# Mutating a nanobody at the surface of SoxY

A lone tryptophan marks the site. It is the only one in our target sequence, the sulfur oxidation protein SoxY from Pseudomonadota, and it sits in a strand with an arginine and histidines nearby. Neighbouring helix and loop residues add leucines and charged groups, so a binder meets both nonpolar and polar surface.

Target sequence: MAATQPALPELIARLTDGAVPVRGRITLEIPALVENGNSVDTRIVVECPMTEADHVRWIHLIAEKNPFPDMARFHLGPRSGRAEVATTLRLATSQKVTAVAALSTGSYLMSDADVVVTLSACIDGG

Starting binder, a nanobody (VHH) of 114 residues: QVQLVESGGGLVQAEGSLRLSCLVSGDDFEYYPLGWYRQAPGKQREFVARIIDDRHIEYADSVRGRFTISKDNSKKTLYLQMGSLQPEDTAVYYCRLSTLDIYWGQGTQVTVSS

Folding the sequences together gives this model.
Amino acid sequence: MAATQPALPELIARLTDGAVPVRGRITLEIPALVENGNSVDTRIVVECPMTEADHVRWIHLIAEKNPFPDMARFHLGPRSGRAEVATTLRLATSQKVTAVAALSTGSYLMSDADVVVTLSACIDGG
Amino acid sequence: QVQLVESGGGLVQAEGSLRLSCLVSGDDFEYYPLGWYRQAPGKQREFVARIIDDRHIEYADSVRGRFTISKDNSKKTLYLQMGSLQPEDTAVYYCRLSTLDIYWGQGTQVTVSS
């Protein structure tokens, strides 16, 4: 029995407890076109001083069409140094990848990018 | 997997006080919003209070000034100090953690007699 997954707007609302994230101050660096969906280089940079009063609490990467949409979760604090994280994602299909960041100031930021996967590596199970 | 366990409910006279506790397992406690909700018989579950940290606290208008939400990150415990209790505060109180998934506790009954 397959579980029903919430749509992207509901996933975002759960993370932000209903607050509406704003665009800007967050950059999602991810290729728009990839042949290998099993290993997609992804980097997120947030414009943030990373002080006790003003830092990133977390960053989530969401891929709505993956079996598990919460692709990556990063917990940060003022001692993390830079508001920058990098990872490789596994994308099941061509889809939008969304980054959401929570700031210690109570605000939320978001960015997204459409990624096209041209080969069937993820579809074939690699 | 996250588990939330409420305690501290009970029967109290009007104008009395109670302190609810919610123990939360896992590593998400410190980073995500935590809250208290309540549900009276025949009514929908309603928001009571929410906390991210000591600078980001919100209350429903009906409880502002009477209830205080707080948390202890070292004990992974969320609290609700309830004062000046009235019969209309009678409900099952639930704690909630909201990440990509929504987690609820089993609830604790608060009954305020006149």

Every complex described here is a computer model, and every outcome is predicted from such models rather than measured. Numbering runs sequentially along each chain and follows no antibody scheme.

At the start, the binder's CDR1 loop lies against target W58, H60, R73 and H75. CDR2 reaches target D17, R57, T105 and G106, while CDR3 meets the helix bearing target L11, R14 and L15.

## 1. H56W

Binder H56, in CDR2, rests against target T105 and G106 and hydrogen-bonds to the T105 backbone. With tryptophan here, the variant scores far below the starting design.

The model cannot place it reliably, so there are no new contacts to explain the loss. The result speaks only to tryptophan in this particular sequence, and the starting design stays.

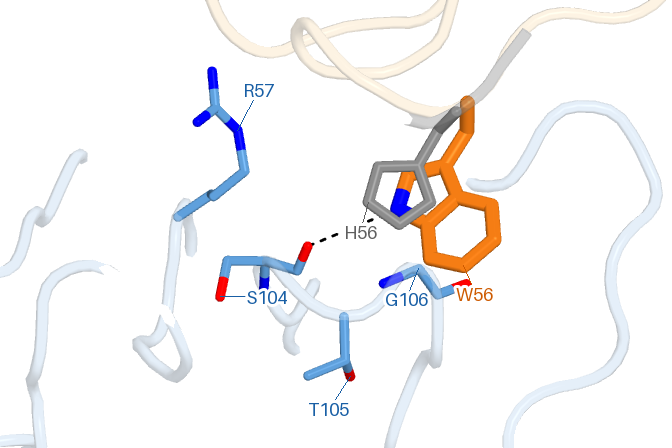
Binder H56W near target R57, S104, T105 and G106, with the old side chain gray, the new one orange and target residues blue. In every panel, a dashed line is a polar contact in that particular model; the discussion ignores those that don't recur across predictions.

## 2. E58K

This mutation reverses the charge of binder E58, a CDR2 residue with no steady target contact. The result is a large predicted gain, and K58 is carried forward.

Lysine makes no lasting contact either, but the interface shifts elsewhere. Binder E30 gains a backbone hydrogen bond to target R57, binder Y32 reaches target L15, and binder K71 comes near the like-charged target R57. Binder R96 loses its salt bridge to target D17, and binder T99 its backbone bond to target L15. A more positive CDR2 may suit the acidic D17, though the contacts do not establish this.

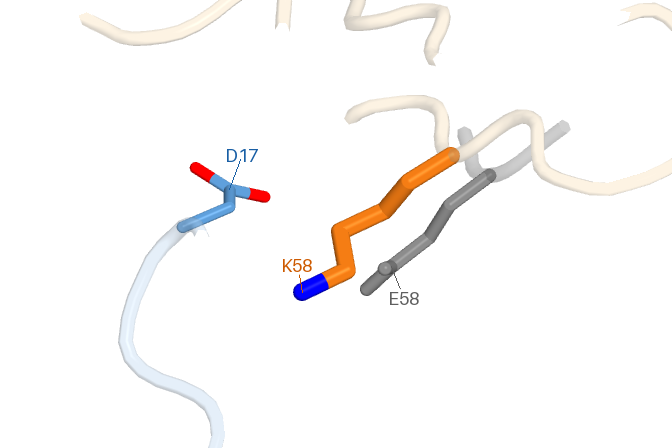
Binder E58K, shown with target D17.

## 3. H56W

Tryptophan again replaces binder H56, now in the presence of K58. The histidine still touches target T105 and G106 and bonds to the T105 backbone. This variant outperforms the best design so far in silico, and W56 is kept.

The indole lies against T105 and G106 without the hydrogen bond. Target R57 gains a backbone hydrogen bond from binder Y31 and packing from binder D53, and is no longer close to binder K71. The broad ring plausibly covers this patch better, but comparison with variant 1 shows that its value depends on the surrounding sequence.

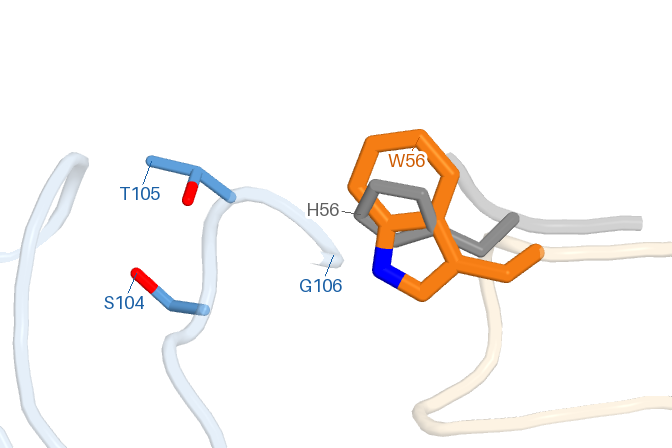
Binder H56W beside target S104, T105 and G106.

## 4. W56N

Binder W56, which covers target T105 and G106, becomes a small, polar asparagine. A large predicted loss follows, so W56 stays.

Asparagine only grazes G106. The backbone bond from binder Y31 to target R57 disappears, as does the contact of binder P33 with target L15. The short side chain probably offers too little surface to support this edge of the interface.

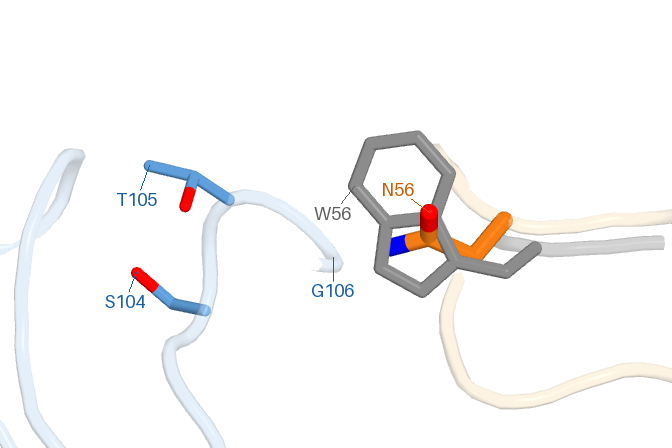
Binder W56N beside target S104, T105 and G106.

## 5. Y31F

In CDR1, binder Y31 makes backbone hydrogen bonds to target R57 and W58 and leans on target H75. Phenylalanine removes its hydroxyl. The variant scores about level with the best design so far and is not adopted.

F31 keeps the bond to R57 and the contact with H75, though not the bond to W58. The hydroxyl appears to contribute little.

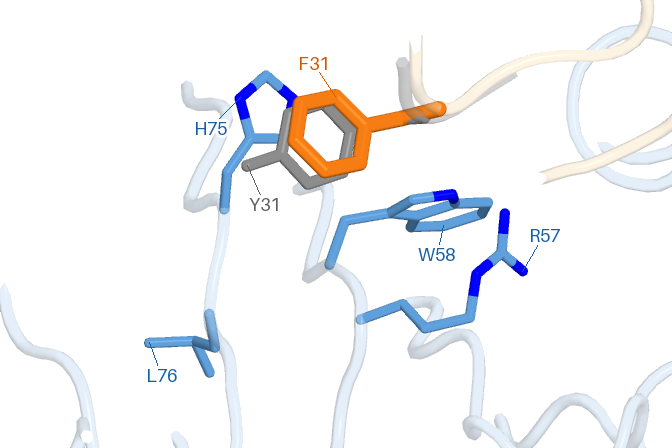
Binder Y31F with target R57, W58, H75 and L76.

## 6. I52Y

Binder I52, in CDR2, lightly brushes target D17, R57 and Y108. Tyrosine in its place underperforms by a wide margin in silico, and I52 remains.

No dependable bound arrangement emerges. One possibility is that the ring crowds its neighbours, since light contact need not mean spare room.

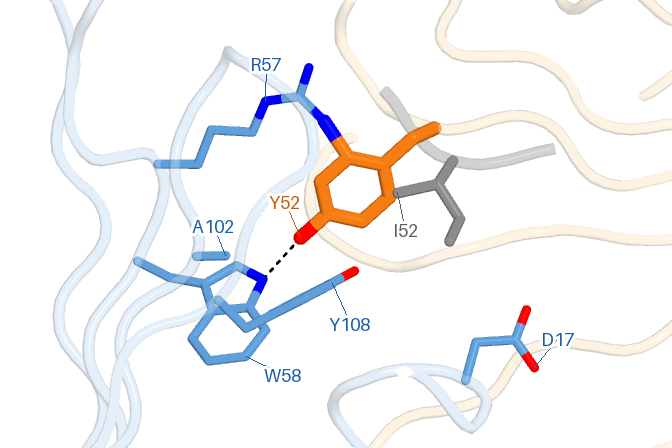
Binder I52Y among target D17, R57, W58, A102 and Y108.

## 7. R55Y

Tyrosine replaces binder R55, a CDR2 residue in glancing contact with target S104. The variant scores far below the best design so far and is dropped.

Its position on the target is uncertain, and so faint an original contact hardly explains the loss. The arginine's charge or flexibility may matter to the loop itself.

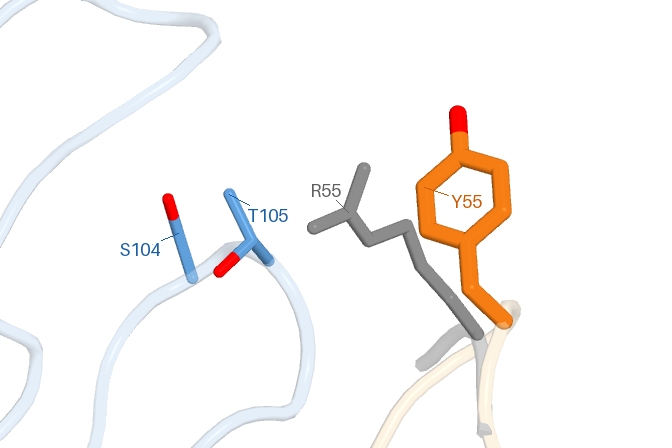
Binder R55Y near target S104 and T105.

## 8. Y31F and R55L

Phenylalanine replaces binder Y31, which contacts target R57, W58 and H75, while leucine replaces binder R55 at the fringe of target S104. Together they give a large predicted loss, and neither is kept.

F31 lies against R57, W58 and H75 but lacks the backbone hydrogen bonds. L55 finds no steady partner, and binder L100 loses contact with target H60. Because Y31F alone is neutral, suspicion falls on R55L or on the combination. Both leucine and tyrosine remove a positive charge from position 55.

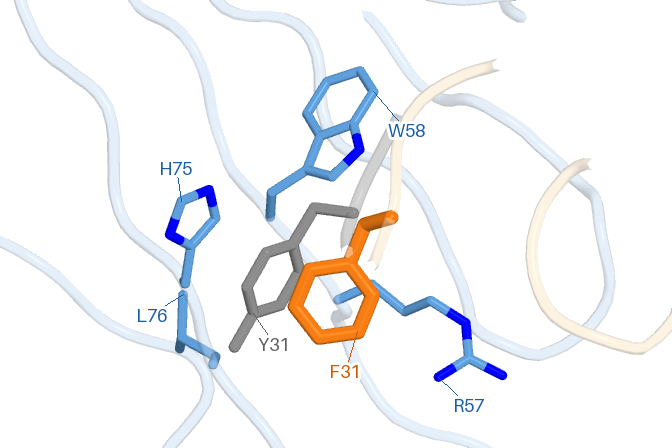
The binder mutation Y31F with target R57, W58, H75 and L76.

## 9. W56Y

Binder W56, lying over target T105 and G106, is exchanged for another aromatic residue, tyrosine. This scores far below the best design so far, which keeps W56.

Y56 hydrogen-bonds to the T105 backbone but packs only against G106. Packing is also lost between binder P33 and target L15, and between binder D53 and target R57. With K58 present, histidine and tyrosine both make the hydrogen bond and both trail tryptophan, suggesting that broad coverage matters more here.

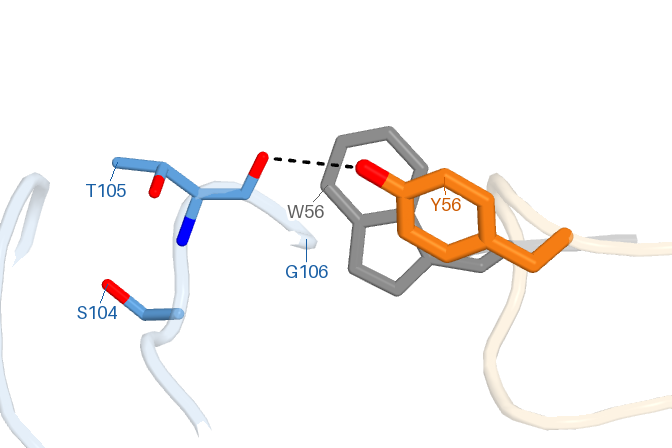
Binder W56Y beside target S104, T105 and G106.

## 10. R50K

Binder R50, in CDR2, sits against target D17 and forms a salt bridge with it. Lysine preserves the charge. The predicted loss is large, and R50 is retained.

The model settles on no convincing complex. Arginine's longer reach and flat guanidinium group probably engage the carboxylate in a way that lysine's amine cannot.

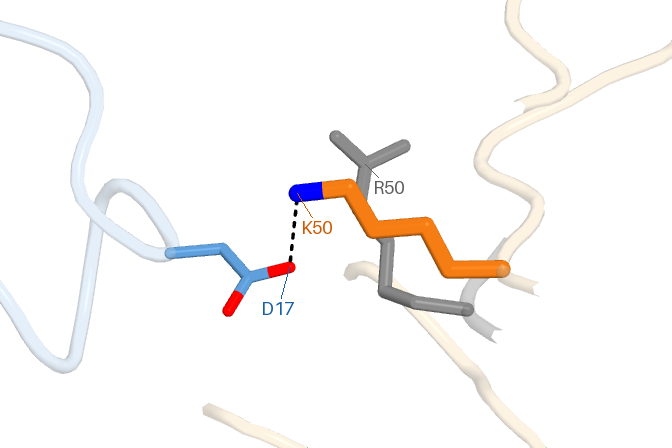
Binder R50K with target D17.

## 11. S98W

In CDR3, binder S98 hydrogen-bonds to the backbone of target R14. Changing it to tryptophan makes the design underperform heavily in silico, so S98 stays.

The variant has no reliable placement. Tryptophan removes the hydroxyl and is probably too bulky for a position so close to the target helix.

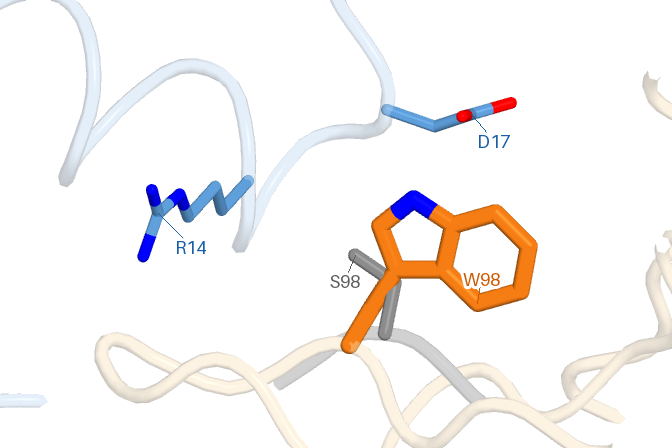
Binder S98W near target R14 and D17.

## 12. S98A

Alanine removes just the hydroxyl of binder S98, the residue bonded to the target R14 backbone. The variant scores below the best design so far, less severely than S98W, and is set aside.

A98 barely reaches R14, and the hydrogen bond is gone. Taken together, the two substitutions suggest that both the bond and the small size are useful.

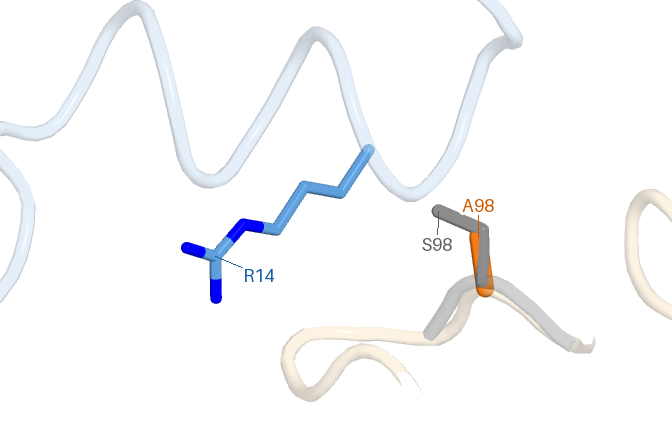
Binder S98A next to target R14.

## 13. E30W and Y32W

Two CDR1 residues become tryptophan. Binder E30 only skims target R57, whereas binder Y32 nestles against target L15, W58, H60 and H75 and hydrogen-bonds to the histidines. The pair brings a large predicted loss and is discarded.

The modelled complex is too uncertain to give contacts. Disturbing the close fit of Y32 is a likely cause, but the two effects cannot be separated.

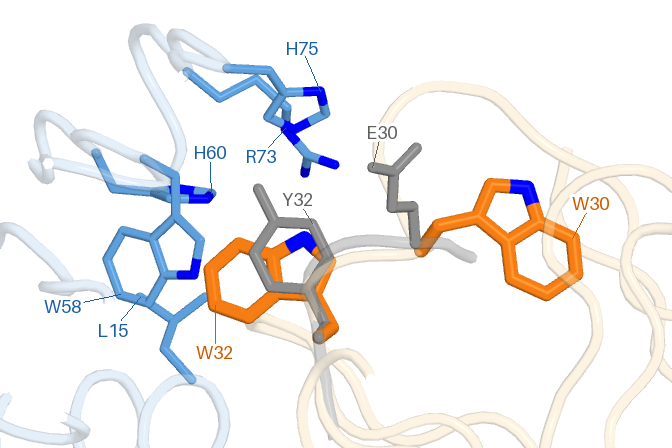
Binder Y32W and E30W, laid onto the earlier design's pose, with target L15, W58, H60, R73 and H75.

## 14. Y31T

Threonine replaces binder Y31, with its backbone bonds to target R57 and W58 and its ring against target H75. The prediction is essentially unchanged, and Y31 stays in the best design so far.

T31 keeps the backbone bond to R57, adds another hydrogen bond to it and packs against W58. Binder W56 also gains contact with target R57 and S104. These gains may offset the lost H75 contact and W58 bond, so a ring seems dispensable here.

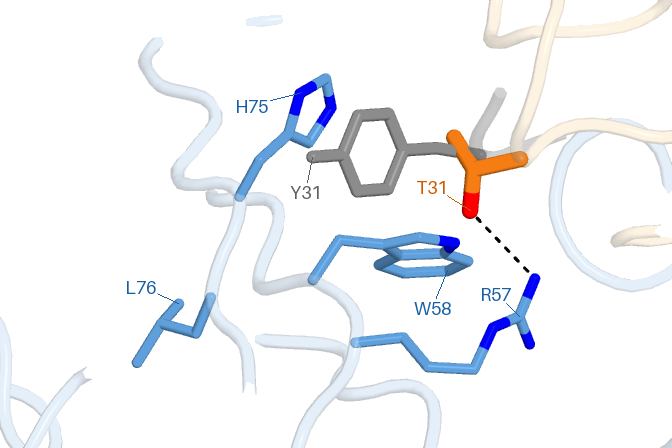
Binder Y31T with target R57, W58, H75 and L76.

## 15. Y31S and Y32D

Serine replaces binder Y31, which meets target R57, W58 and H75, and aspartate replaces binder Y32, which meets target L15, W58, H60 and H75. The variant falls far below the best design so far and is not carried forward.

No trustworthy pose is found. Since position 31 tolerates a small polar residue, losing the Y32 ring to a charged group is the likelier cause, although neither mutation is tested alone.

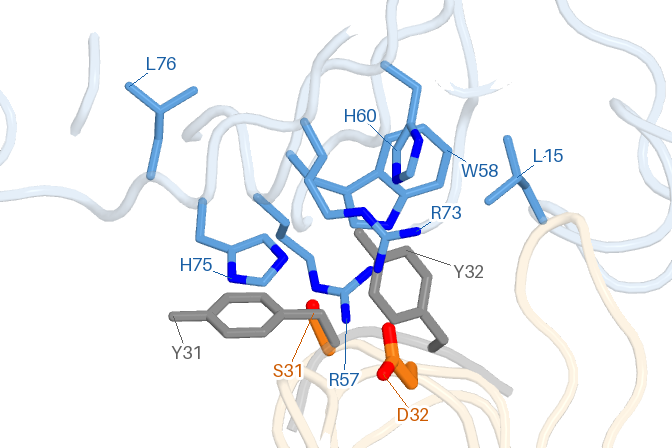
Binder Y32D and Y31S, laid onto the earlier design's pose, with target L15, R57, W58, H60, R73, H75 and L76.

## 16. Y31W and R55K

Binder Y31, backbone-bonded to target R57 and W58 and touching target H75, becomes tryptophan. Binder R55, just reaching target S104, becomes lysine. The variant scores above the best design so far, and both mutations are kept.

W31 preserves the backbone bonds and the H75 contact, and adds packing against R57 and a hydrogen bond to H75. K55 remains at the fringe of S104 and conserves the positive charge. The richer contacts of W31 offer a plausible explanation, but the gain can be assigned only to the pair.

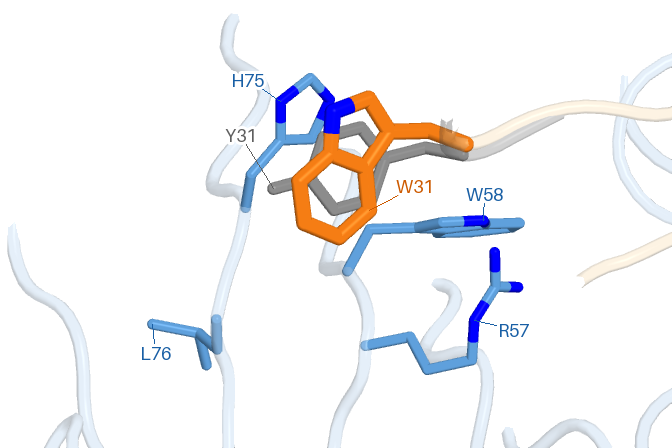
The binder mutation Y31W with target R57, W58, H75 and L76.

## What SoxY wants from a binder

The best design overall is variant 16, carrying Y31W, R55K, H56W and E58K. It scores far above the start in silico, and its interface is modelled with confidence.

Final sequence: QVQLVESGGGLVQAEGSLRLSCLVSGDDFEWYPLGWYRQAPGKQREFVARIIDDKWIKYADSVRGRFTISKDNSKKTLYLQMGSLQPEDTAVYYCRLSTLDIYWGQGTQVTVSS

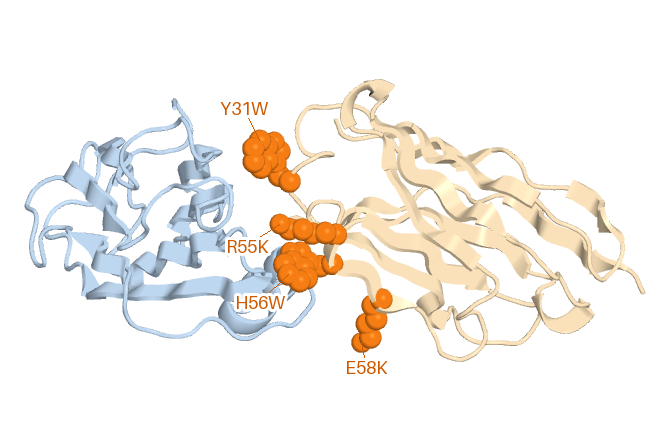
The whole final complex, with the target pale blue, the binder pale orange and side chains that differ from the start as orange spheres.

In CDR1, the predictions favor tyrosine at binder position 32, packed against target L15, W58 and H60 and hydrogen-bonded to H60 and H75. Position 31 is more permissive: every tolerated substitution keeps the backbone bond to target R57, and tryptophan does best when paired with K55.

In CDR2, they favor arginine at 50 for target D17, isoleucine over tyrosine at 52, and a flexible, positive side chain at 55. Lysine is preferred to glutamate at 58, and with it present, tryptophan at 56 is the best residue tried over target T105 and G106.

In CDR3, they favor a small hydrogen-bonding serine at 98 against the target R14 backbone. Binder L100 fills a largely nonpolar patch of target L11, L15, H60, I62, P69 and D70, and binder I102 rests on R14. These two residues are never varied, so their importance is inferred from contacts alone. The same holds for the salt bridges from binder D28 to target R73 and from binder D53 to target R57.

The predictions argue against bulky rings at binder positions 52 and 98, lysine at 50, uncharged residues at 55, shrinking W56, and paired changes that remove Y32. They also favor judging each mutation in context, because a residue with no steady target contact can change which side chain does best nearby.